The target, a RinA family phage transcriptional regulator from Bacillota, posed a problem of mixed chemistry. Its site was a long, mostly helical surface where aliphatic and aromatic side chains lay among charged ones, so a binder had to cover greasy patches without leaving buried polar groups unpartnered. All structures and binding effects described here were inferred by computation, and none was observed experimentally.

Target sequence: MKDVIAIIEYCREIPQAIKLNKRVISNLEDMYYLPKGANQLDGMPKAKNHISKLTEDIALNVPDGVSETIRNLNIKNERLDTLYKEILKEIQSLEYREHKVIYDFYLMNYRWEKIARGFYSVRQCKNIRNEALKKLQKKFEDNIYISNYFK

Starting design, a 76-residue minibinder: QEAAKELRKMRLQKFLKVLKQKLQELEEMMEEMEEEAEEGDGDDDHSERRAAYASMFAKEDLKDVKEAIKRIEEQL

Folding the sequences together gives this model.
Amino acid sequence: MKDVIAIIEYCREIPQAIKLNKRVISNLEDMYYLPKGANQLDGMPKAKNHISKLTEDIALNVPDGVSETIRNLNIKNERLDTLYKEILKEIQSLEYREHKVIYDFYLMNYRWEKIARGFYSVRQCKNIRNEALKKLQKKFEDNIYISNYFK
Amino acid sequence: QEAAKELRKMRLQKFLKVLKQKLQELEEMMEEMEEEAEEGDGDDDHSERRAAYASMFAKEDLKDVKEAIKRIEEQL
């Protein structure tokens, strides 16, 4: 399994990765699938029963690969969102001060001086971080979704 | 006919443009992570971890996007 710190730092970048993928999806959907003036249709729903995805792509003159790209990005975003929530769940299961130090240092990317202003010296914050990382190593190994993602 | 071929080419070029934008944004994300790692305090654990992490995250996404771009360029 990947190093605990690498997993937490991977988690920090997940929101931006999801946002980028959503922007690509939205651009492709706007470009090829959202009819301009959608209310100009005669009120017939775009029924799933009458148009398969392949047939819809042909009728809309959509290039090969667009629907596959959208589908794959949606799947990737679902996997990333689940991973993000599982990692945060394990971090939140720590004691409050451990959770706050891990979150502030790795996810918010704060410097130690800022973190320590609240409760602890920098040395104490680093000790809390080290103990939290030991606990998270076991928690991540025991979480089947996290451990399977990073095999 | 020729008009239909030109329309298909234009639609493929629009798709290609979207994928190249994604590639550029992924490359910018990677560069920003590397700059943050290089500017980190030497007494801070951040710089070593960020460089290793940035490489791992970006490589798989970059590979996928580059392969998609190549497939479209072969159709043009």

The binder's first helix lay along the target from Pro63 to Glu13. Its short second helix and the following loop reached the target's Phe105 and Tyr10, and its third helix formed salt bridges with the target's Lys76.

## Mutant 1: L26V+Q75T

This mutant was predicted to bind about as well as the starting design, which was retained. In the first helix, Leu26 had packed against the target's Leu20, whereas the shorter valine only grazed it, suggesting that close packing here was dispensable. Position 75, in the third helix, had no lasting target contact with either side chain.

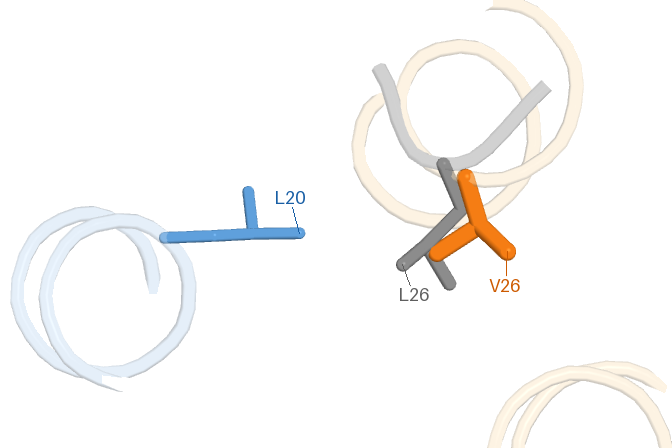
L26V beside the target's Leu20, with the old side chain gray, the new one orange and target residues blue. In every panel, a dashed line is a polar contact in that particular model; the text follows the consensus of the predictions, so the two can differ.

## Mutant 2: E25D

E25D was expected to make little difference and was set aside. Although one methylene shorter, aspartate preserved both the packing against the target's Leu20 and the salt bridge to its Arg23. Either acid apparently served this first-helix position.

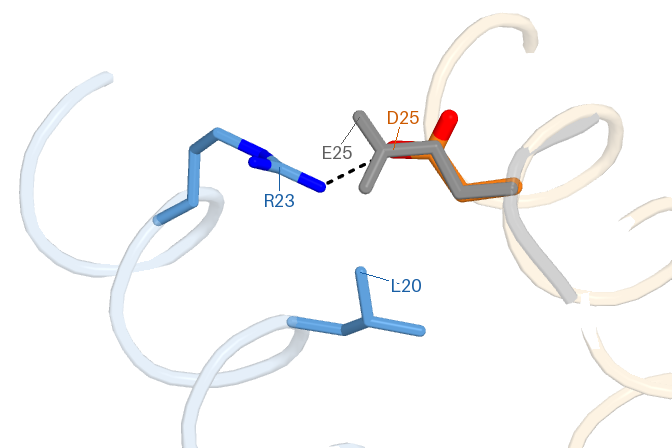
E25D with the target's Leu20 and Arg23.

## Mutant 3: R11L

R11L was expected to be a much stronger binder and became the best design so far. Early in the first helix, arginine had touched the target's Tyr32 and Asn61, with a backbone hydrogen bond to Tyr32. Leucine instead packed against the target's Met31, Asn61 and Val62, and the binder's Leu7 gained contacts with the target's Asp57, Ile58 and Asn61. A compact hydrocarbon probably suited this largely nonpolar patch better than a long, charged side chain.

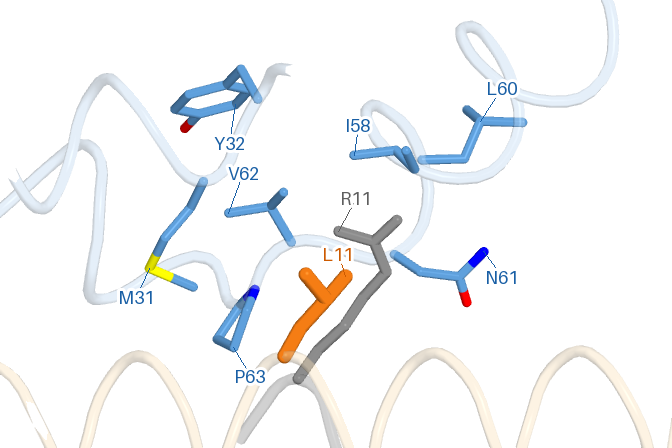
R11L among the target's Met31, Tyr32, Ile58, Asn61, Val62 and Pro63.

## Mutant 4: K22F

Predicted to bind far worse than the best design so far, K22F was dropped. Lysine, midway along the first helix, had rested on the target's Val24. Phenylalanine also reached the target's Leu20 and Leu73, but the binder shifted and its Leu7 lost the contacts it had just gained. The rigid ring may have fitted only by displacing the helix.

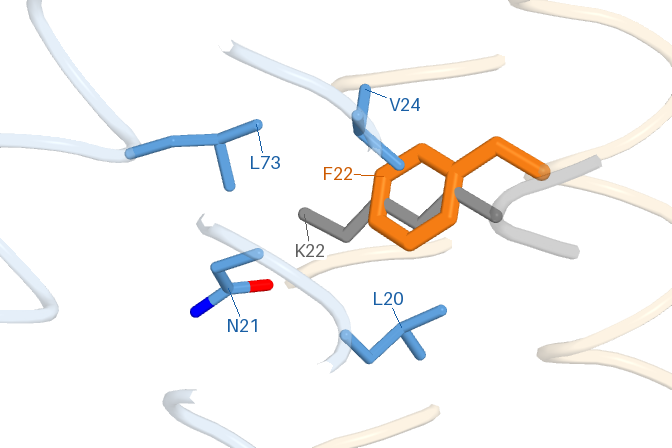
K22F with the target's Leu20, Asn21, Val24 and Leu73.

## Mutant 5: V18I+A51F

This pair was expected to help, and both changes were carried forward. In the first helix, Val18 had packed against the target's Val24, Asn27 and Leu28. Isoleucine traded Val24 for Met31, a plausible hydrophobic partner for its extra carbon. Loop position 51 made no persistent target contact before or after. That pointed toward Ile18, though neither change was tested alone.

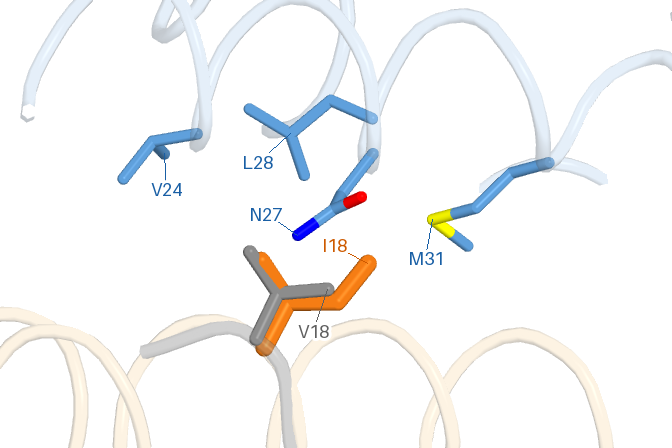
V18I against the target's Val24, Asn27, Leu28 and Met31.

## Mutant 6: R49H+A52S

These two loop changes gave a poorer predicted binder and were discarded. Arg49 had packed on the target's Phe105 and hydrogen-bonded to its Asn109, while histidine merely brushed the target's Asp3. Neither residue at position 52 engaged the target steadily. Losing arginine's reach and hydrogen-bond donors was the likelier cause.

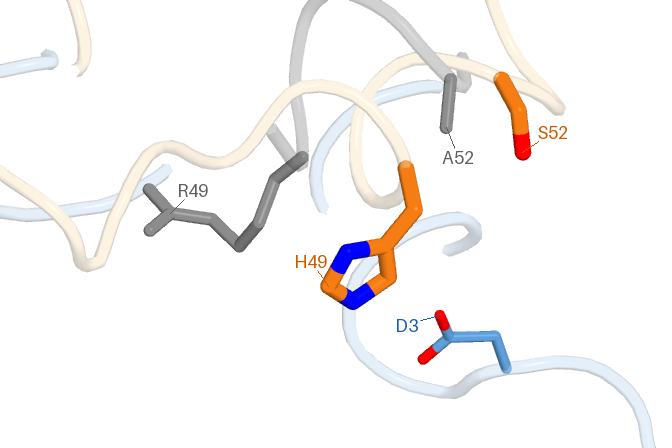
R49H+A52S near the target's Asp3, with the old binder superimposed on the new pose.

## Mutant 7: L7I+R50N

The mutant was predicted to bind better and became the best design so far. Ile7 kept leucine's contacts with the target's Asp57 and Asn61 and added Ile58. In the loop, Arg50 had lain against the target's Arg12, positive charge beside positive charge, whereas neutral asparagine settled on the target's Ile5 and Ala6. The binder's Glu48 also gained a salt bridge to the target's Lys126. Relieved repulsion, improved packing or both could have contributed.

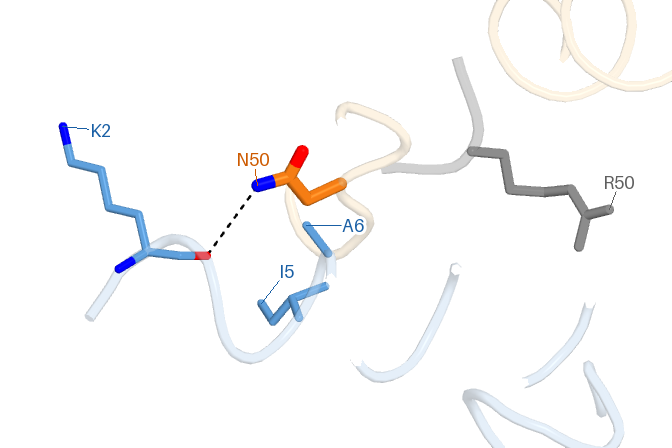
R50N with the target's Lys2, Ile5 and Ala6, the old binder overlaid on the new pose.

## Mutant 8: R8M+F57L

Predicted binding was essentially unchanged, so neither change was kept. In the first helix, Met8 packed on the target's Asn61 and Pro63, which arginine had only skimmed. In the third, Phe57 had spanned the target's Tyr10, Ala17 and Leu80, but the smaller leucine retained only Tyr10. A gain and a loss may have cancelled, or neither mattered much.

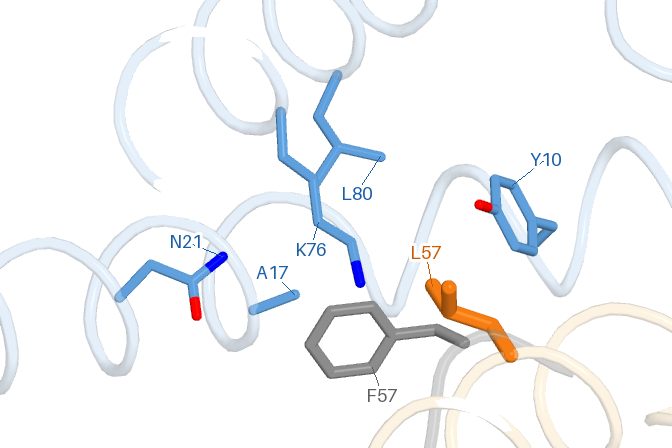
F57L with the target's Tyr10, Ala17, Asn21, Lys76 and Leu80.

## Mutant 9: R8G+D45E

Together these changes were expected to hurt, and they were left behind. Asp45, in the second helix, had hydrogen-bonded to the target's Trp112, while glutamate made only glancing contacts there. Position 8 had little target contact to lose, but glycine tends to destabilize helices, and the binder's nearby Leu11 lost the target's Ile58. Either change could have been responsible.

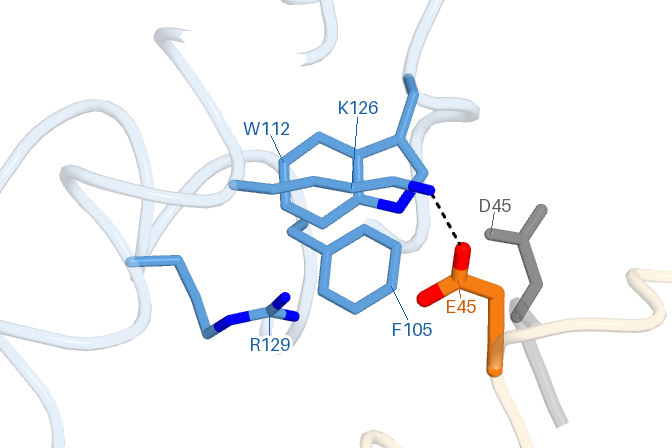
D45E near the target's Phe105, Trp112, Lys126 and Arg129.

## Mutant 10: E36Q+D45K

This mutant was expected to bind much like the best design so far, which stayed in place. Late in the first helix, Gln36 replaced glutamate's salt bridge to the target's Arg12 with a hydrogen bond. Lys45 gave up the bond to the target's Trp112 and found no stable partner. Neither acid seemed essential, which also argued against that lost bond alone explaining the previous mutant.

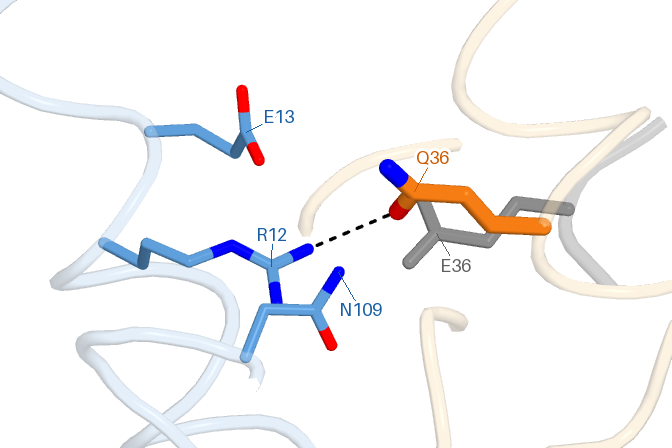
E36Q with the target's Arg12, Glu13 and Asn109.

## Mutant 11: R49E+Y53F

The pair was expected to make a weaker binder and was not retained. Arg49 had by now formed a salt bridge with the target's Glu9, packed on its Phe105 and Tyr106, and hydrogen-bonded to its Asn109 and Phe105 backbone. Glutamate held none of these, plausibly because it could not donate hydrogen bonds and would repel Glu9. In the same loop, Phe53 kept tyrosine's contacts with the target's Ala6 and Phe150 but exchanged the target's Ile7 and Tyr10 for Lys2, so it may have shared the blame.

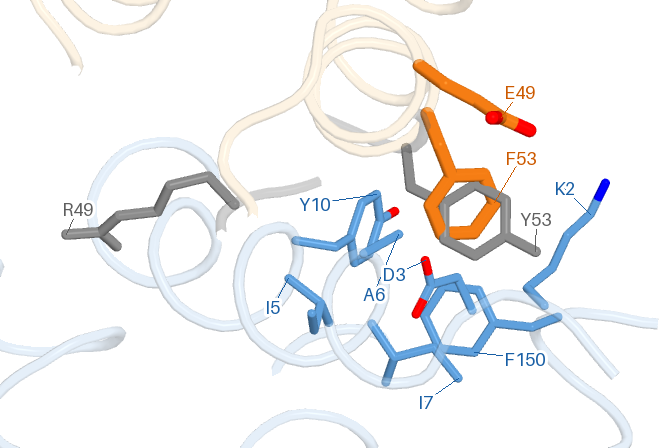
R49E+Y53F with the target's Lys2, Ala6, Ile7, Tyr10 and Phe150.

## Mutant 12: L11R+E25D

This combination was predicted to bind worse and was rejected. Asp25 again kept glutamate's contacts. Arg11 hydrogen-bonded to the target's Tyr32 and Asn61 but gave up leucine's packing on the target's Met31, Ile58 and Val62. Since E25D alone had been neutral, the result supported a preference for hydrophobic packing at position 11, even at the cost of hydrogen bonds.

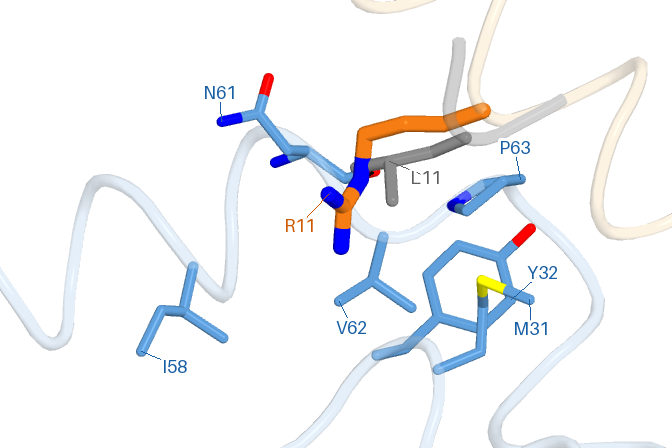
L11R among the target's Met31, Tyr32, Ile58, Asn61, Val62 and Pro63.

## Mutant 13: I18F+E25R

A far poorer predicted binder, this mutant was also set aside. It could not be placed reliably on the target, so its new contacts were unknown. Phenylalanine may have been too bulky for Ile18's place against the target's Asn27, Leu28 and Met31, and Arg25 may have repelled the target's Arg23, formerly its salt-bridge partner. The two effects could not be separated.

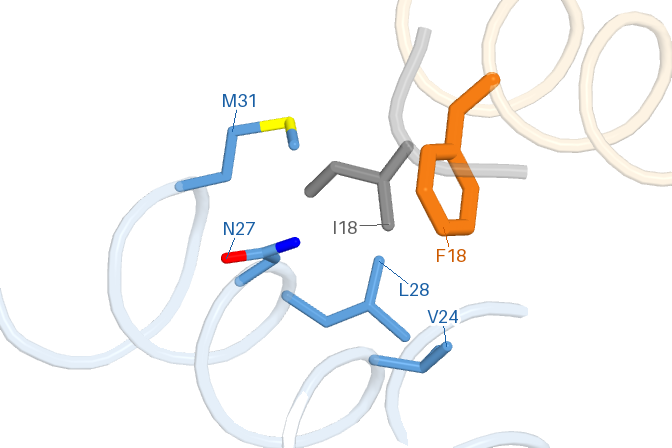
I18F with the target's Val24, Asn27, Leu28 and Met31.

## Mutant 14: I7W+R49F

These changes were expected to hurt badly, and neither was kept. Trp7 left isoleucine's site on the target's Asp57, Ile58 and Asn61 for Leu34, while the binder's Leu11 lost the target's Ile58 and Val62. Phe49 lay against the target's Glu9 and Arg12 but could not reproduce arginine's salt bridge or side-chain hydrogen bonds. Two separate parts of the interface were probably weakened at once.

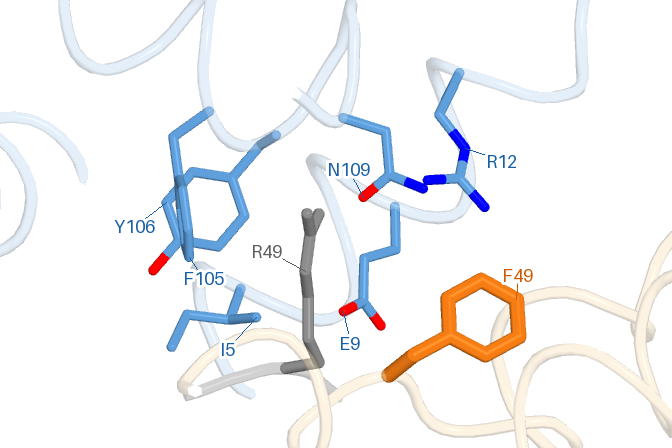
R49F with the target's Glu9, Arg12, Phe105, Tyr106 and Asn109.

## Mutant 15: D45W+Y53W

The double tryptophan mutant was predicted to bind worse and went no further. Trp45 exchanged the hydrogen bond to the target's Trp112 for packing on its Phe105, Asn109 and Arg111. Trp53 kept the target's Ala6 and Tyr10 but lost its Ile7 and Phe150. Because position 45 had tolerated lysine, a poorer fit at position 53 was a reasonable but unproven explanation.

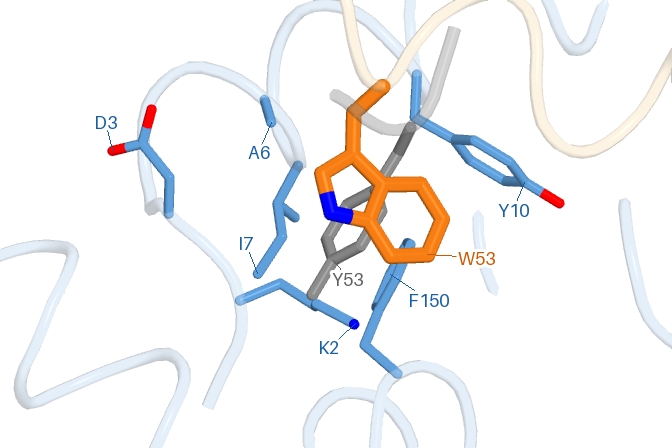
Y53W with the target's Ala6, Ile7, Tyr10 and Phe150.

## Mutant 16: E25D+F57Y

This mutant was expected to be a stronger binder, and both changes were adopted. Asp25 preserved the contacts with the target's Leu20 and Arg23. Tyr57 kept phenylalanine's packing on the target's Tyr10, Ala17 and Leu80, added Lys76, and hydrogen-bonded to the target's Asn21. As E25D alone had been neutral in the starting design, the gain probably came from tyrosine, whose hydroxyl offered a polar interaction without sacrificing the ring.

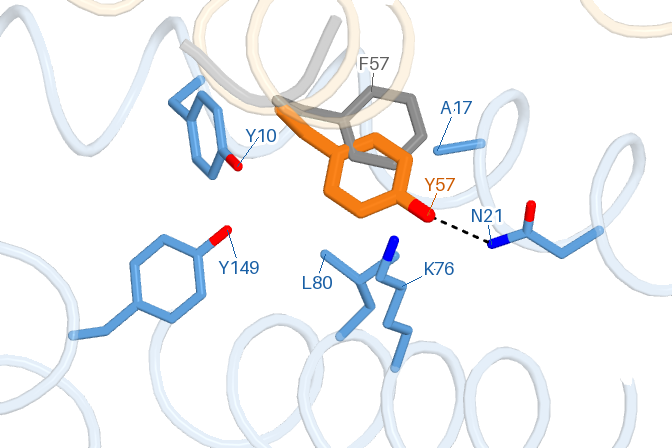
F57Y with the target's Tyr10, Ala17, Asn21, Lys76 and Leu80.

## The final design and the target's preferences

Mutant 16 was the best design overall. It carried L7I+R11L+V18I+E25D+R50N+A51F+F57Y, had a confidently modelled interface, and was predicted to bind far better than the starting design.

Final sequence: QEAAKEIRKMLLQKFLKILKQKLQDLEEMMEEMEEEAEEGDGDDDHSERNFAYASMYAKEDLKDVKEAIKRIEEQL

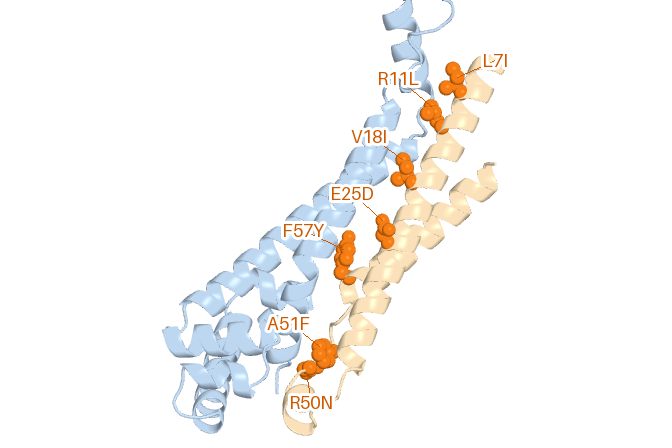
The final complex, with the target pale blue, the binder pale orange and side chains differing from the start as orange spheres.

The predictions favored medium-sized aliphatic side chains at binder positions 7, 11 and 18, facing the target around Leu28, Met31, Asn61 and Val62, with the clearest evidence for Leu11. The binder's Phe15 packed in the same region but was never varied. Farther along, they favored the flexible Lys22 and an acid of either length at 25, opposite the target's Arg23.

In the loop, the preferred designs had Arg49 linking the target's Glu9, Phe105 and Asn109, a neutral Asn50, and Tyr53 against the target's Tyr10 and Phe150, although these positions were only varied alongside others. Position 57 appeared to suit an aromatic ring with a hydroxyl for the target's Asn21. Positions 26, 36 and 45 seemed more forgiving.

The predictions argued against arginine at 11 and phenylalanine at 22. Less directly, they disfavored large rings at 7 and 18, glycine at 8, arginine at 25 or 50, and replacing Arg49 or Tyr53.